Student: The target is the YdhG-like domain-containing protein from Dietzia timorensis, with this sequence: MAKPTTIDEYIAPLTPEQAESIEEFRRLGHSAVPDAEEAVKWGHPAIVHPRGTILFVFSAHAKHASIAFTPSTREHFDAQLTDYSTGKGSVKLPYTQEIPSALIKEMMSFRLREFEDDGVLWM

The starting minibinder is: MNIRELIRLFREIERLMAELQGSEVAKLDDGAEVYYAAFDGADAFYEEMMRTGTPRAIRAFARFARRFHRALREYLAYLRRLQ

The two are predicted to dock like this:
């Protein structure tokens, strides 16, 4: 299959547990971001603001899903993320654990607000 | 920096992004997505600078590109240490 250009195409070859995680991030993204647009950016699903700015990206890996925000958003939630492996803007979510959907949605909402209210960019 | 220097800076950023895309270690690290998303932003600032040539657009690109270039170089150095 050629490289996916839609989230549906991205999900199609995934295992059930991988697909379930990506679908949950997708659902939460649309819940948190009114009029959210979808894209596949650099090979990964993304939720894009109607003004064209990438808000966050997510991906499926062999043993975990990953969702990435701006470093400012990820750092804002440091105290709530102590049970997870994190990167500069990312959170790793092992498939053996339930997605903390309320926390992820809070992070999505915070990212949206920092962009719309303060113009916070990825660097 | 003048616009010719900023064009060279953007070319260097593109070269470093190509290096990031070719890095096997980057595929295993979960930090690369931030830099890919930031590059979309840098490209937009660059295109606006090239389209308009206004001092405001030049300053905006210069500020963002210098920060991004520095961060990207540091990230690539970090990735090399993981090898």
């Amino acid at each position: 299959m050629a490289k996916p250009t839609t989230i549906d195409e991205y999900i199609a070859p995934l295992t059930p547990e991988q697909a379930e995680s990506i679908e949950e991030f997708r659902r939460l993204g649309h819940s948190a971001v009114p009029d959210a647009e979808e894209a596949v950016k650099w090979g990964h699903p993304a939720i894009v603001h109607p003004r064209g700015t990438i808000l966050f990206v997510f991906s499926a890996h062999a043993k975990h899903a990953s969702i990435a925000f701006t470093p400012s958003t990820r750092e804002h939630f440091d105290a709530q993320l102590t049970d997870y492996s994190t990167g500069k803007g990312s959170v790793k979510l092992p498939y053996t654990q339930e997605i903390p959907s309320a926390l992820i949605k809070e992070m999505m909402s915070f990212r949206l607000r920092e962009f719309e209210d303060d113009g916070v960019l990825w660097m | 920096m003048n616009i010719r220097e900023l064009i060279r800076l953007f070319r260097e950023i593109e070269r470093l992004m190509a290096e990031l895309q070719g890095s096997e270690v980057a595929k295993l690290d979960d930090g690369a997505e931030v830099y890919y998303a930031a590059f979309d932003g840098a490209d937009a600032f660059y295109e606006e600078m090239m389209r308009t040539g206004t001092p405001r657009a030049i300053r905006a690109f210069a500020r963002f590109a210098r920060r991004f270039h520095r961060a990207l170089r540091e990230y690539l150095a970090y990735l090399r240490r993981l090898q």

All structures and effects of sequence changes here come from computational predictions, not measurements.

In the first mutant, R67->I replaces a binder arginine in helix 4 that hydrogen-bonds to the backbone of target M123. Is that a help, a hindrance, or neither for binding?

Tutor: Neither, the predictions say. Isoleucine rests against M123 instead, so nonpolar contact may make up for the lost hydrogen bond. The starting design remains the incumbent, the best so far, on which the next mutant is built.

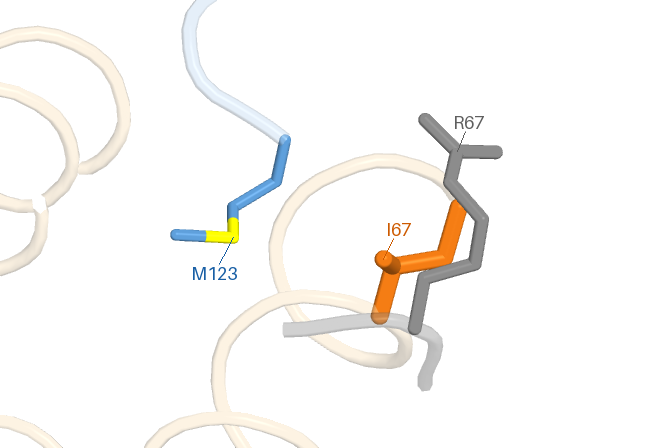
R67->I beside target M123, with the old side chain gray, the new one orange and the target blue. In every panel, a dashed line is a polar contact in that particular model; the description keeps to bonds found in a majority of the models.

Student: Binder A71, in the same helix, also touches target M123. After A71->W, does the binder bind more or less avidly?

Tutor: Less avidly, as modelled, so alanine stays. The mutant cannot be placed reliably on the target, leaving its contacts unknown. Tryptophan may simply be too large for a spot that accommodates a methyl group.

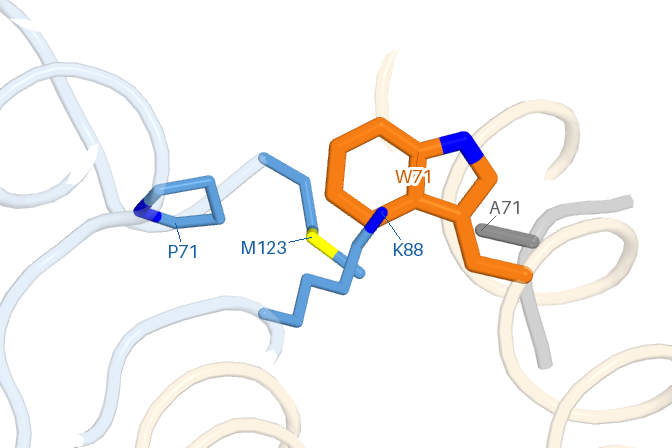
A71->W with target P71, K88 and M123.

Student: In binder helix 3, F39 lies against target W42. Does the F39->L mutant hold onto the target as well as the incumbent?

Tutor: Yes, it is predicted to hold about as well. Leucine still meets W42, suggesting that an aromatic ring is unnecessary here. Binder D30 and D40 add contacts with target S66 and K41, respectively, without evident benefit. The incumbent keeps F39.

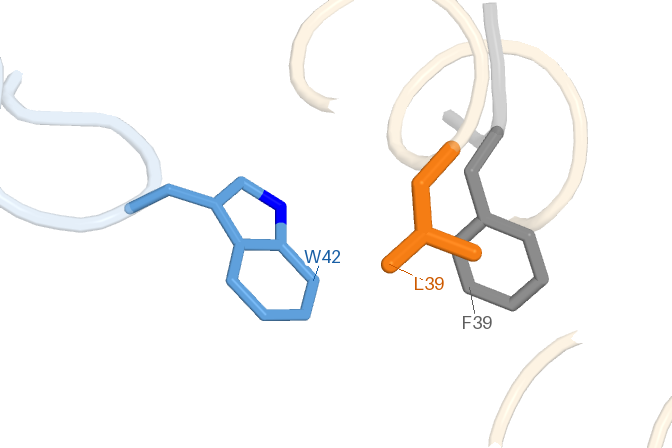
F39->L next to target W42.

Student: F64, in binder helix 4, sits against target L121 and M123. How does F64->Y change affinity?

Tutor: It raises predicted affinity greatly, and this mutant becomes the incumbent. Tyrosine touches the same residues, so the contacts alone do not explain the gain. Its hydroxyl might suit the polar backbone at the target's C-terminal end while the ring preserves the packing.

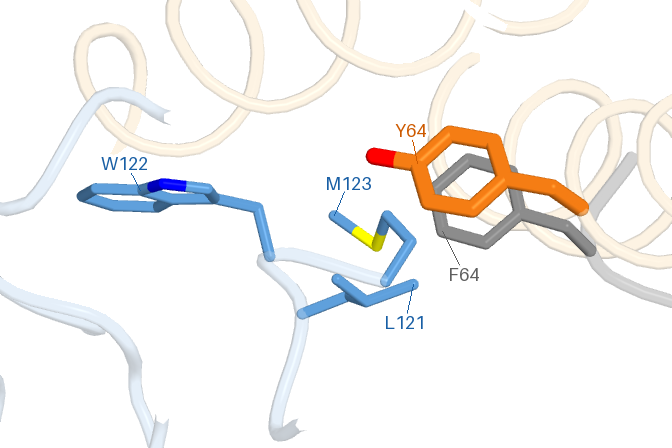
F64->Y with target L121, W122 and M123.

Student: Binder G41, in helix 3, has no consistent contact with the target. Is binding diminished in the G41->D mutant?

Tutor: No; predicted binding is greatly enhanced, and D41 joins Y64 in the incumbent. The aspartate hydrogen-bonds to target T53 and the W122 backbone, and touches L121. Nearby, binder Y36 and D40 gain hydrogen bonds with target W42, and binder A38 reaches target W122, though binder E33 and A37 lose some packing. The carboxylate probably anchors this stretch by engaging unused hydrogen-bond donors, and replacing flexible glycine may also steady the helix.

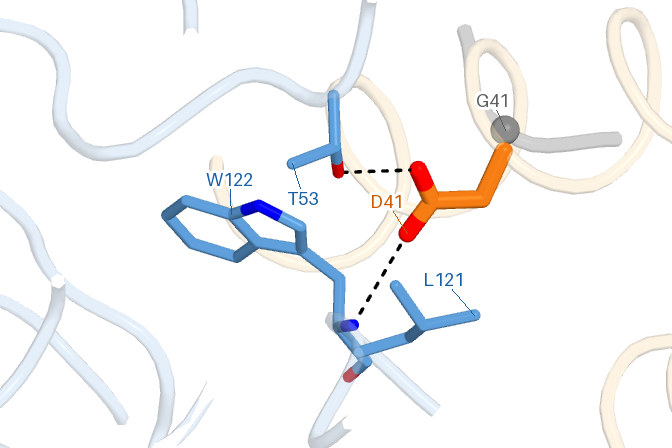
G41->D with target T53, L121 and W122.

Student: Earlier in that helix, binder G31 only grazes target K88. What is your verdict on G31->D: help, hindrance, or neither?

Tutor: A help to predicted binding, and D31 is carried forward. It nestles against target G87 and K88 and hydrogen-bonds to the backbone of K88, G89 and S90, as well as the S90 side chain. Binder D30 gains hydrogen bonds to target H64 and S66, while binder V34 and Y35 lose their packing with K88. The target loop seems to offer a cradle of backbone NH groups, a natural seat for a carboxylate.

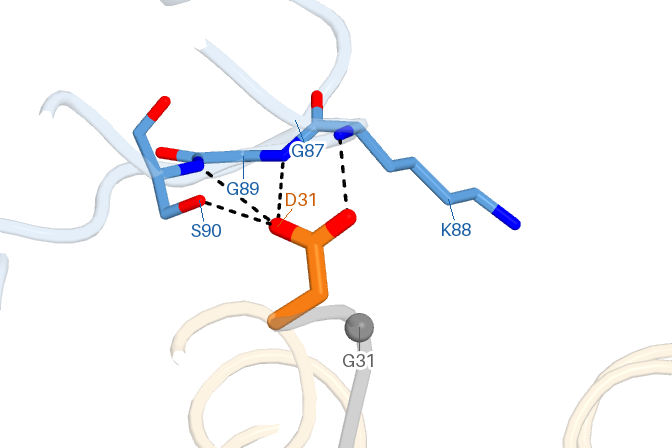
G31->D alongside target G87, K88, G89 and S90.

Student: D31->H puts histidine in place of that aspartate and its bonds to target K88 through S90. Does the binder now bind more or less avidly?

Tutor: Less avidly, the predictions suggest, so D31 stays. Histidine still touches target G87 and K88 and bonds to the K88 backbone, but the bonds to G89 and S90 disappear. Binder D30 also loses target H64 and S66, although binder V34 and Y35 return to K88. A bulky, mostly neutral ring probably cannot accept hydrogen bonds from this loop as a compact carboxylate does.

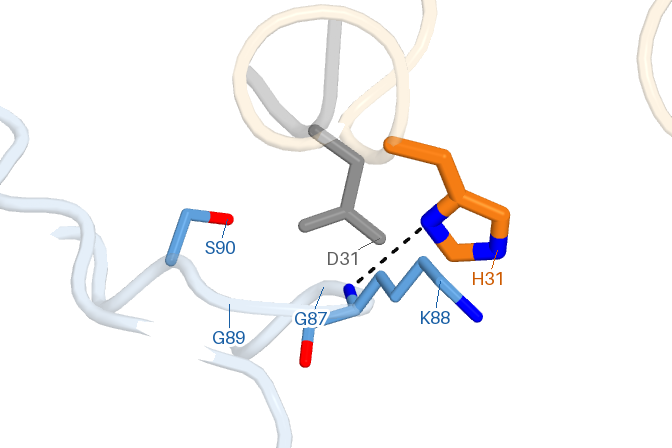
D31->H with the target stretch from G87 to S90.

Student: Binder A38, in helix 3, is tucked against target W122 and M123. Does the A38->I mutant hold on as well as before?

Tutor: No, it is predicted to hold on less well, and alanine is retained. Isoleucine touches the same residues, but packing is lost between binder E33 and target A68, binder Y35 and target M123, and binder A37 and target I54. The larger, branched side chain may wedge the helix away from the surface.

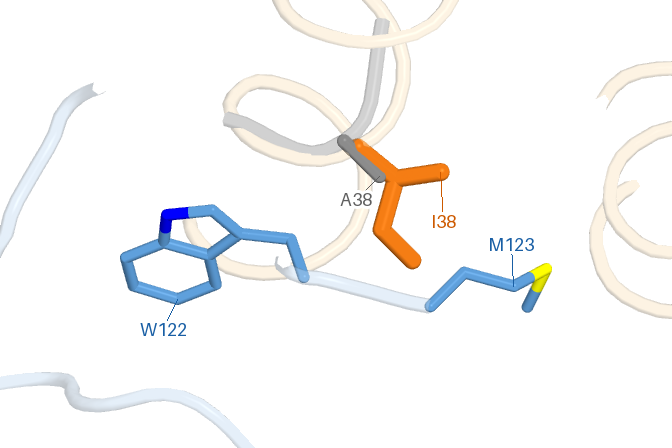
A38->I beside target W122 and M123.

Student: Back at binder D31, with its hydrogen bonds to target K88, G89 and S90, how does D31->L change affinity?

Tutor: It lowers computed affinity sharply, and the incumbent stands. Leucine only leans on target K88, with none of the aspartate's hydrogen bonds, and binder D30 shifts from target H64 and S66 to S90. Leucine branches much like aspartate but is nonpolar, so this site likely rewards polar bonding more than filled space. That also fits the milder loss with histidine, which keeps part of the bonding.

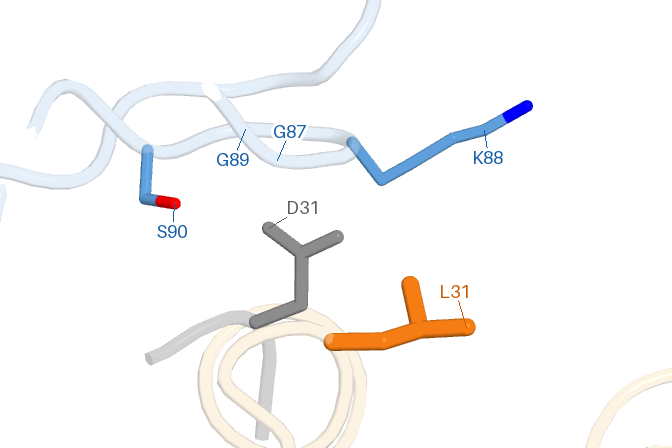
D31->L with target G87, K88, G89 and S90.

Student: Binder A37, within helix 3, contacts target I54 and W122. Is binding diminished in the A37->P mutant?

Tutor: Yes, modelled binding is diminished, so A37 stays. Proline keeps those contacts and binder V34 picks up target K88, but binder D30 loses its bonds to target H64 and S66. Proline lacks the backbone NH that a helix relies on, and may distort this one enough to displace D30.

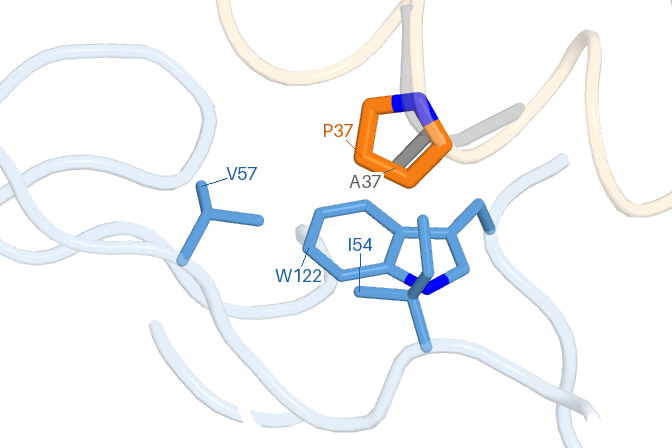
A37->P among target I54, V57 and W122.

Student: Binder E33, early in helix 3, hydrogen-bonds to target H44 and lies against H44, V57 and A68. Is E33->R a help, a hindrance, or neither?

Tutor: Neither, really, for predicted binding, and the incumbent keeps E33. Arginine still rests on target H44 and V57, loses A68, and hydrogen-bonds to H61 instead of H44. Tolerance of a reversed charge suggests that charge matters little at this position.

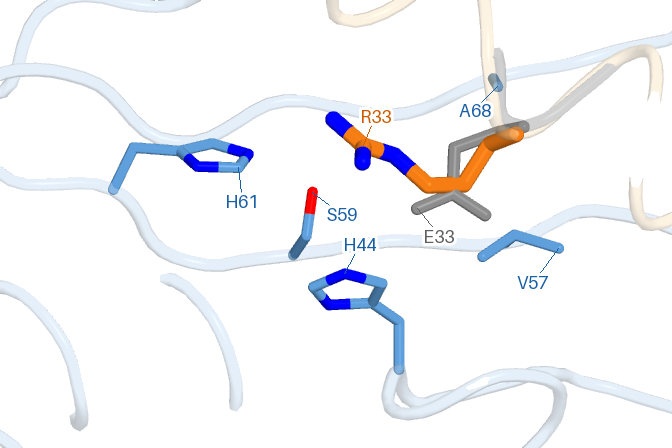
E33->R with target H44, V57, S59, H61 and A68.

Student: Its neighbour, binder V34, touches target P71, G89 and W122. After V34->E, is binding more or less avid?

Tutor: Less avid, by prediction, so valine remains. Glutamate contacts target P71, W122 and M123 and forms a salt bridge with K88. However, binder D41 loses its bond to the target W122 backbone, and binder D30 loses its bond to target H64 and its packing on S66. Placing a charge among nonpolar side chains probably costs more than the salt bridge returns.

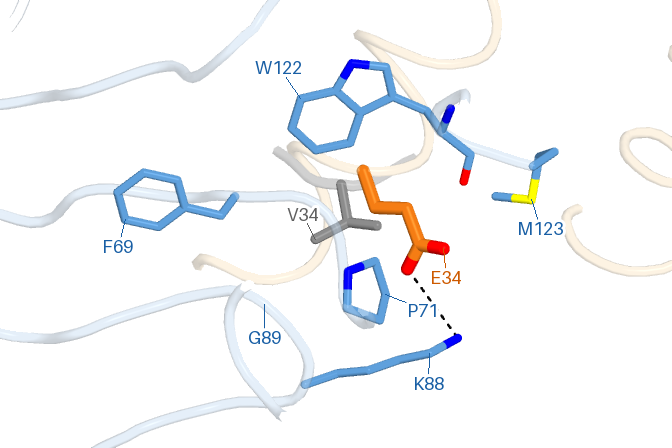
V34->E amid target F69, P71, K88, G89, W122 and M123.

Student: E33->P replaces the binder glutamate that meets target H44, V57 and A68. Does this mutant hold on as well as the incumbent?

Tutor: Yes, about as well in the predictions, which leaves the incumbent in place. Proline touches only target V57. Binder D30 adds contacts with target H61 and H64, while binder D40 loses its salt bridge to target K41 and its contact with I54. Proline is generally easier to accommodate near the start of a helix, which may explain why position 33 accepts it more readily than 37.

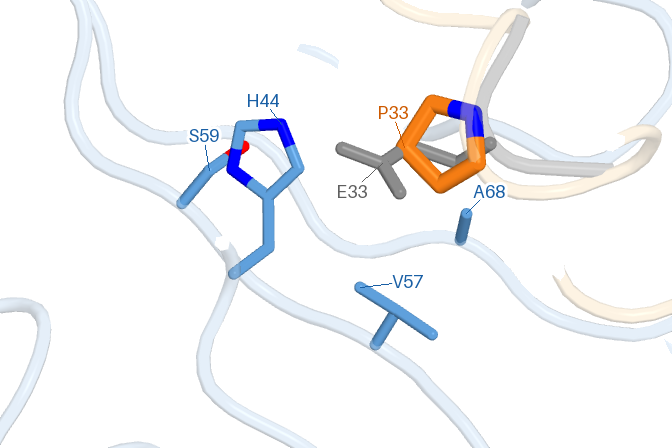
E33->P with target H44, V57, S59 and A68.

Student: Binder D40, in helix 3, makes that salt bridge to target K41, hydrogen-bonds to W42 and touches I54. How does D40->V change affinity?

Tutor: Expected affinity is about unchanged, and the substitution is not adopted. Valine gives up the polar interactions and lies against target W42 and I54. Nonpolar contact may compensate, or the salt bridge may contribute little to begin with.

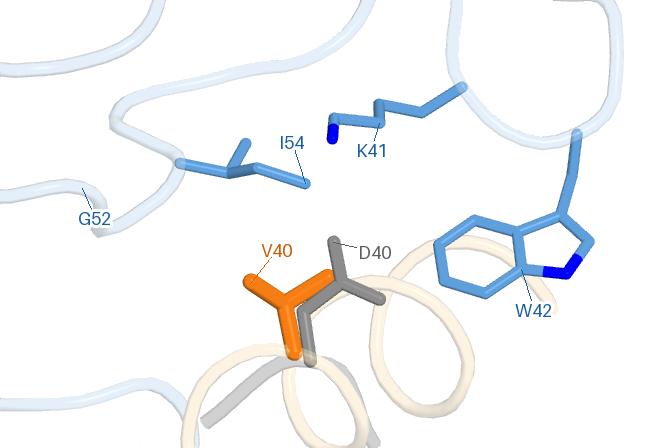
D40->V near target K41, W42, G52 and I54.

Student: A helical turn earlier, binder Y36 rests on target W42. Is binding diminished in the Y36->R mutant?

Tutor: No, predicted binding is undiminished, though no better, so Y36 stays. Arginine also lies against W42 and makes a backbone hydrogen bond with it. Its long chain and flat guanidinium group can plausibly cover tryptophan much as a ring does.

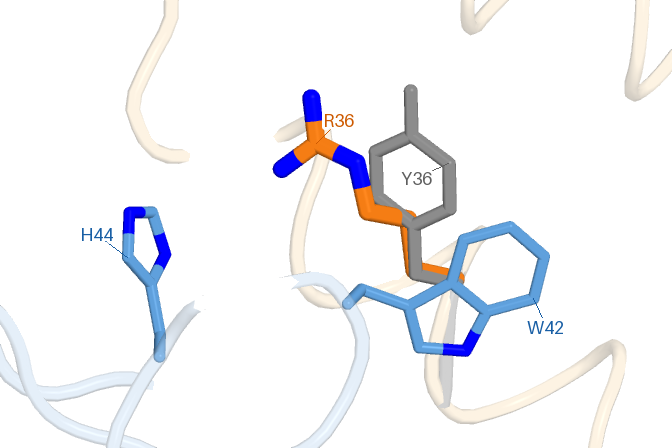
Y36->R beside target W42 and H44.

Student: Binder F68, in helix 4, contacts target M123. What is your verdict on F68->Y?

Tutor: Neither help nor hindrance to computed binding, and F68 is kept. Tyrosine maintains the M123 contact, and its hydroxyl apparently finds no useful partner. The value of the same substitution at position 64 therefore seems to depend on its surroundings.

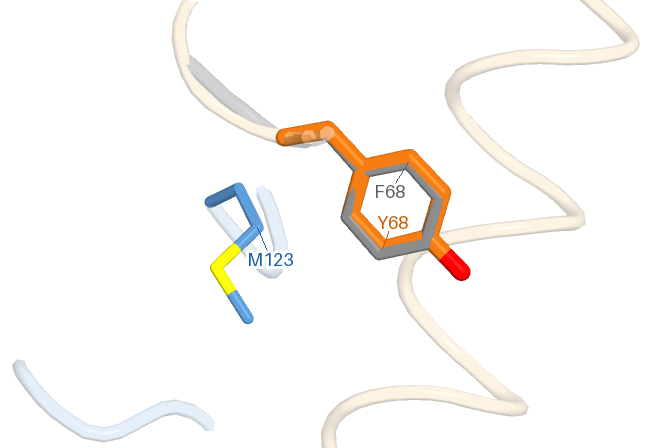
F68->Y next to target M123.

Student: Which design is best overall?

Tutor: The incumbent carrying F64->Y, G41->D and G31->D, which has a confidently modelled interface and is predicted to bind far better than the start. Its sequence is: MNIRELIRLFREIERLMAELQGSEVAKLDDDAEVYYAAFDDADAFYEEMMRTGTPRAIRAFARYARRFHRALREYLAYLRRLQ

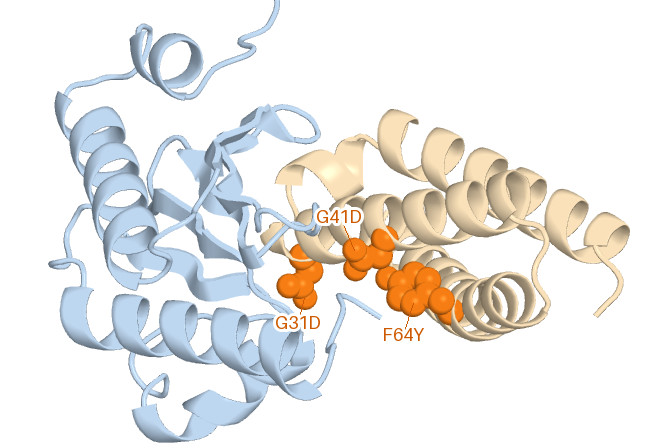
The whole final complex, with the target pale blue, the binder pale orange and the side chains that differ from the start as orange spheres.

Student: What does this target want from a binder?

Tutor: The predictions favor a helix 3 anchored to target loops by aspartates: D31 against target G87 through S90, and D41 against target T53 and the W122 backbone. Between them, they favor small nonpolar side chains, with binder V34, A37 and A38 gathered around target W122. In helix 4 they favor tyrosine at 64, against target L121 and M123. In the final model it also hydrogen-bonds to the M123 backbone, a possible reason for its advantage.

There is more freedom at binder positions 36, 39 and 40 around target W42, at 67 and 68 beside target M123, and at 33, where the substitutions tried keep some contact and make little predicted difference. The predictions argue against extra bulk at binder positions 38 and 71, a negative charge at 34, proline at 37, and trading the aspartate at 31 for histidine or, above all, leucine.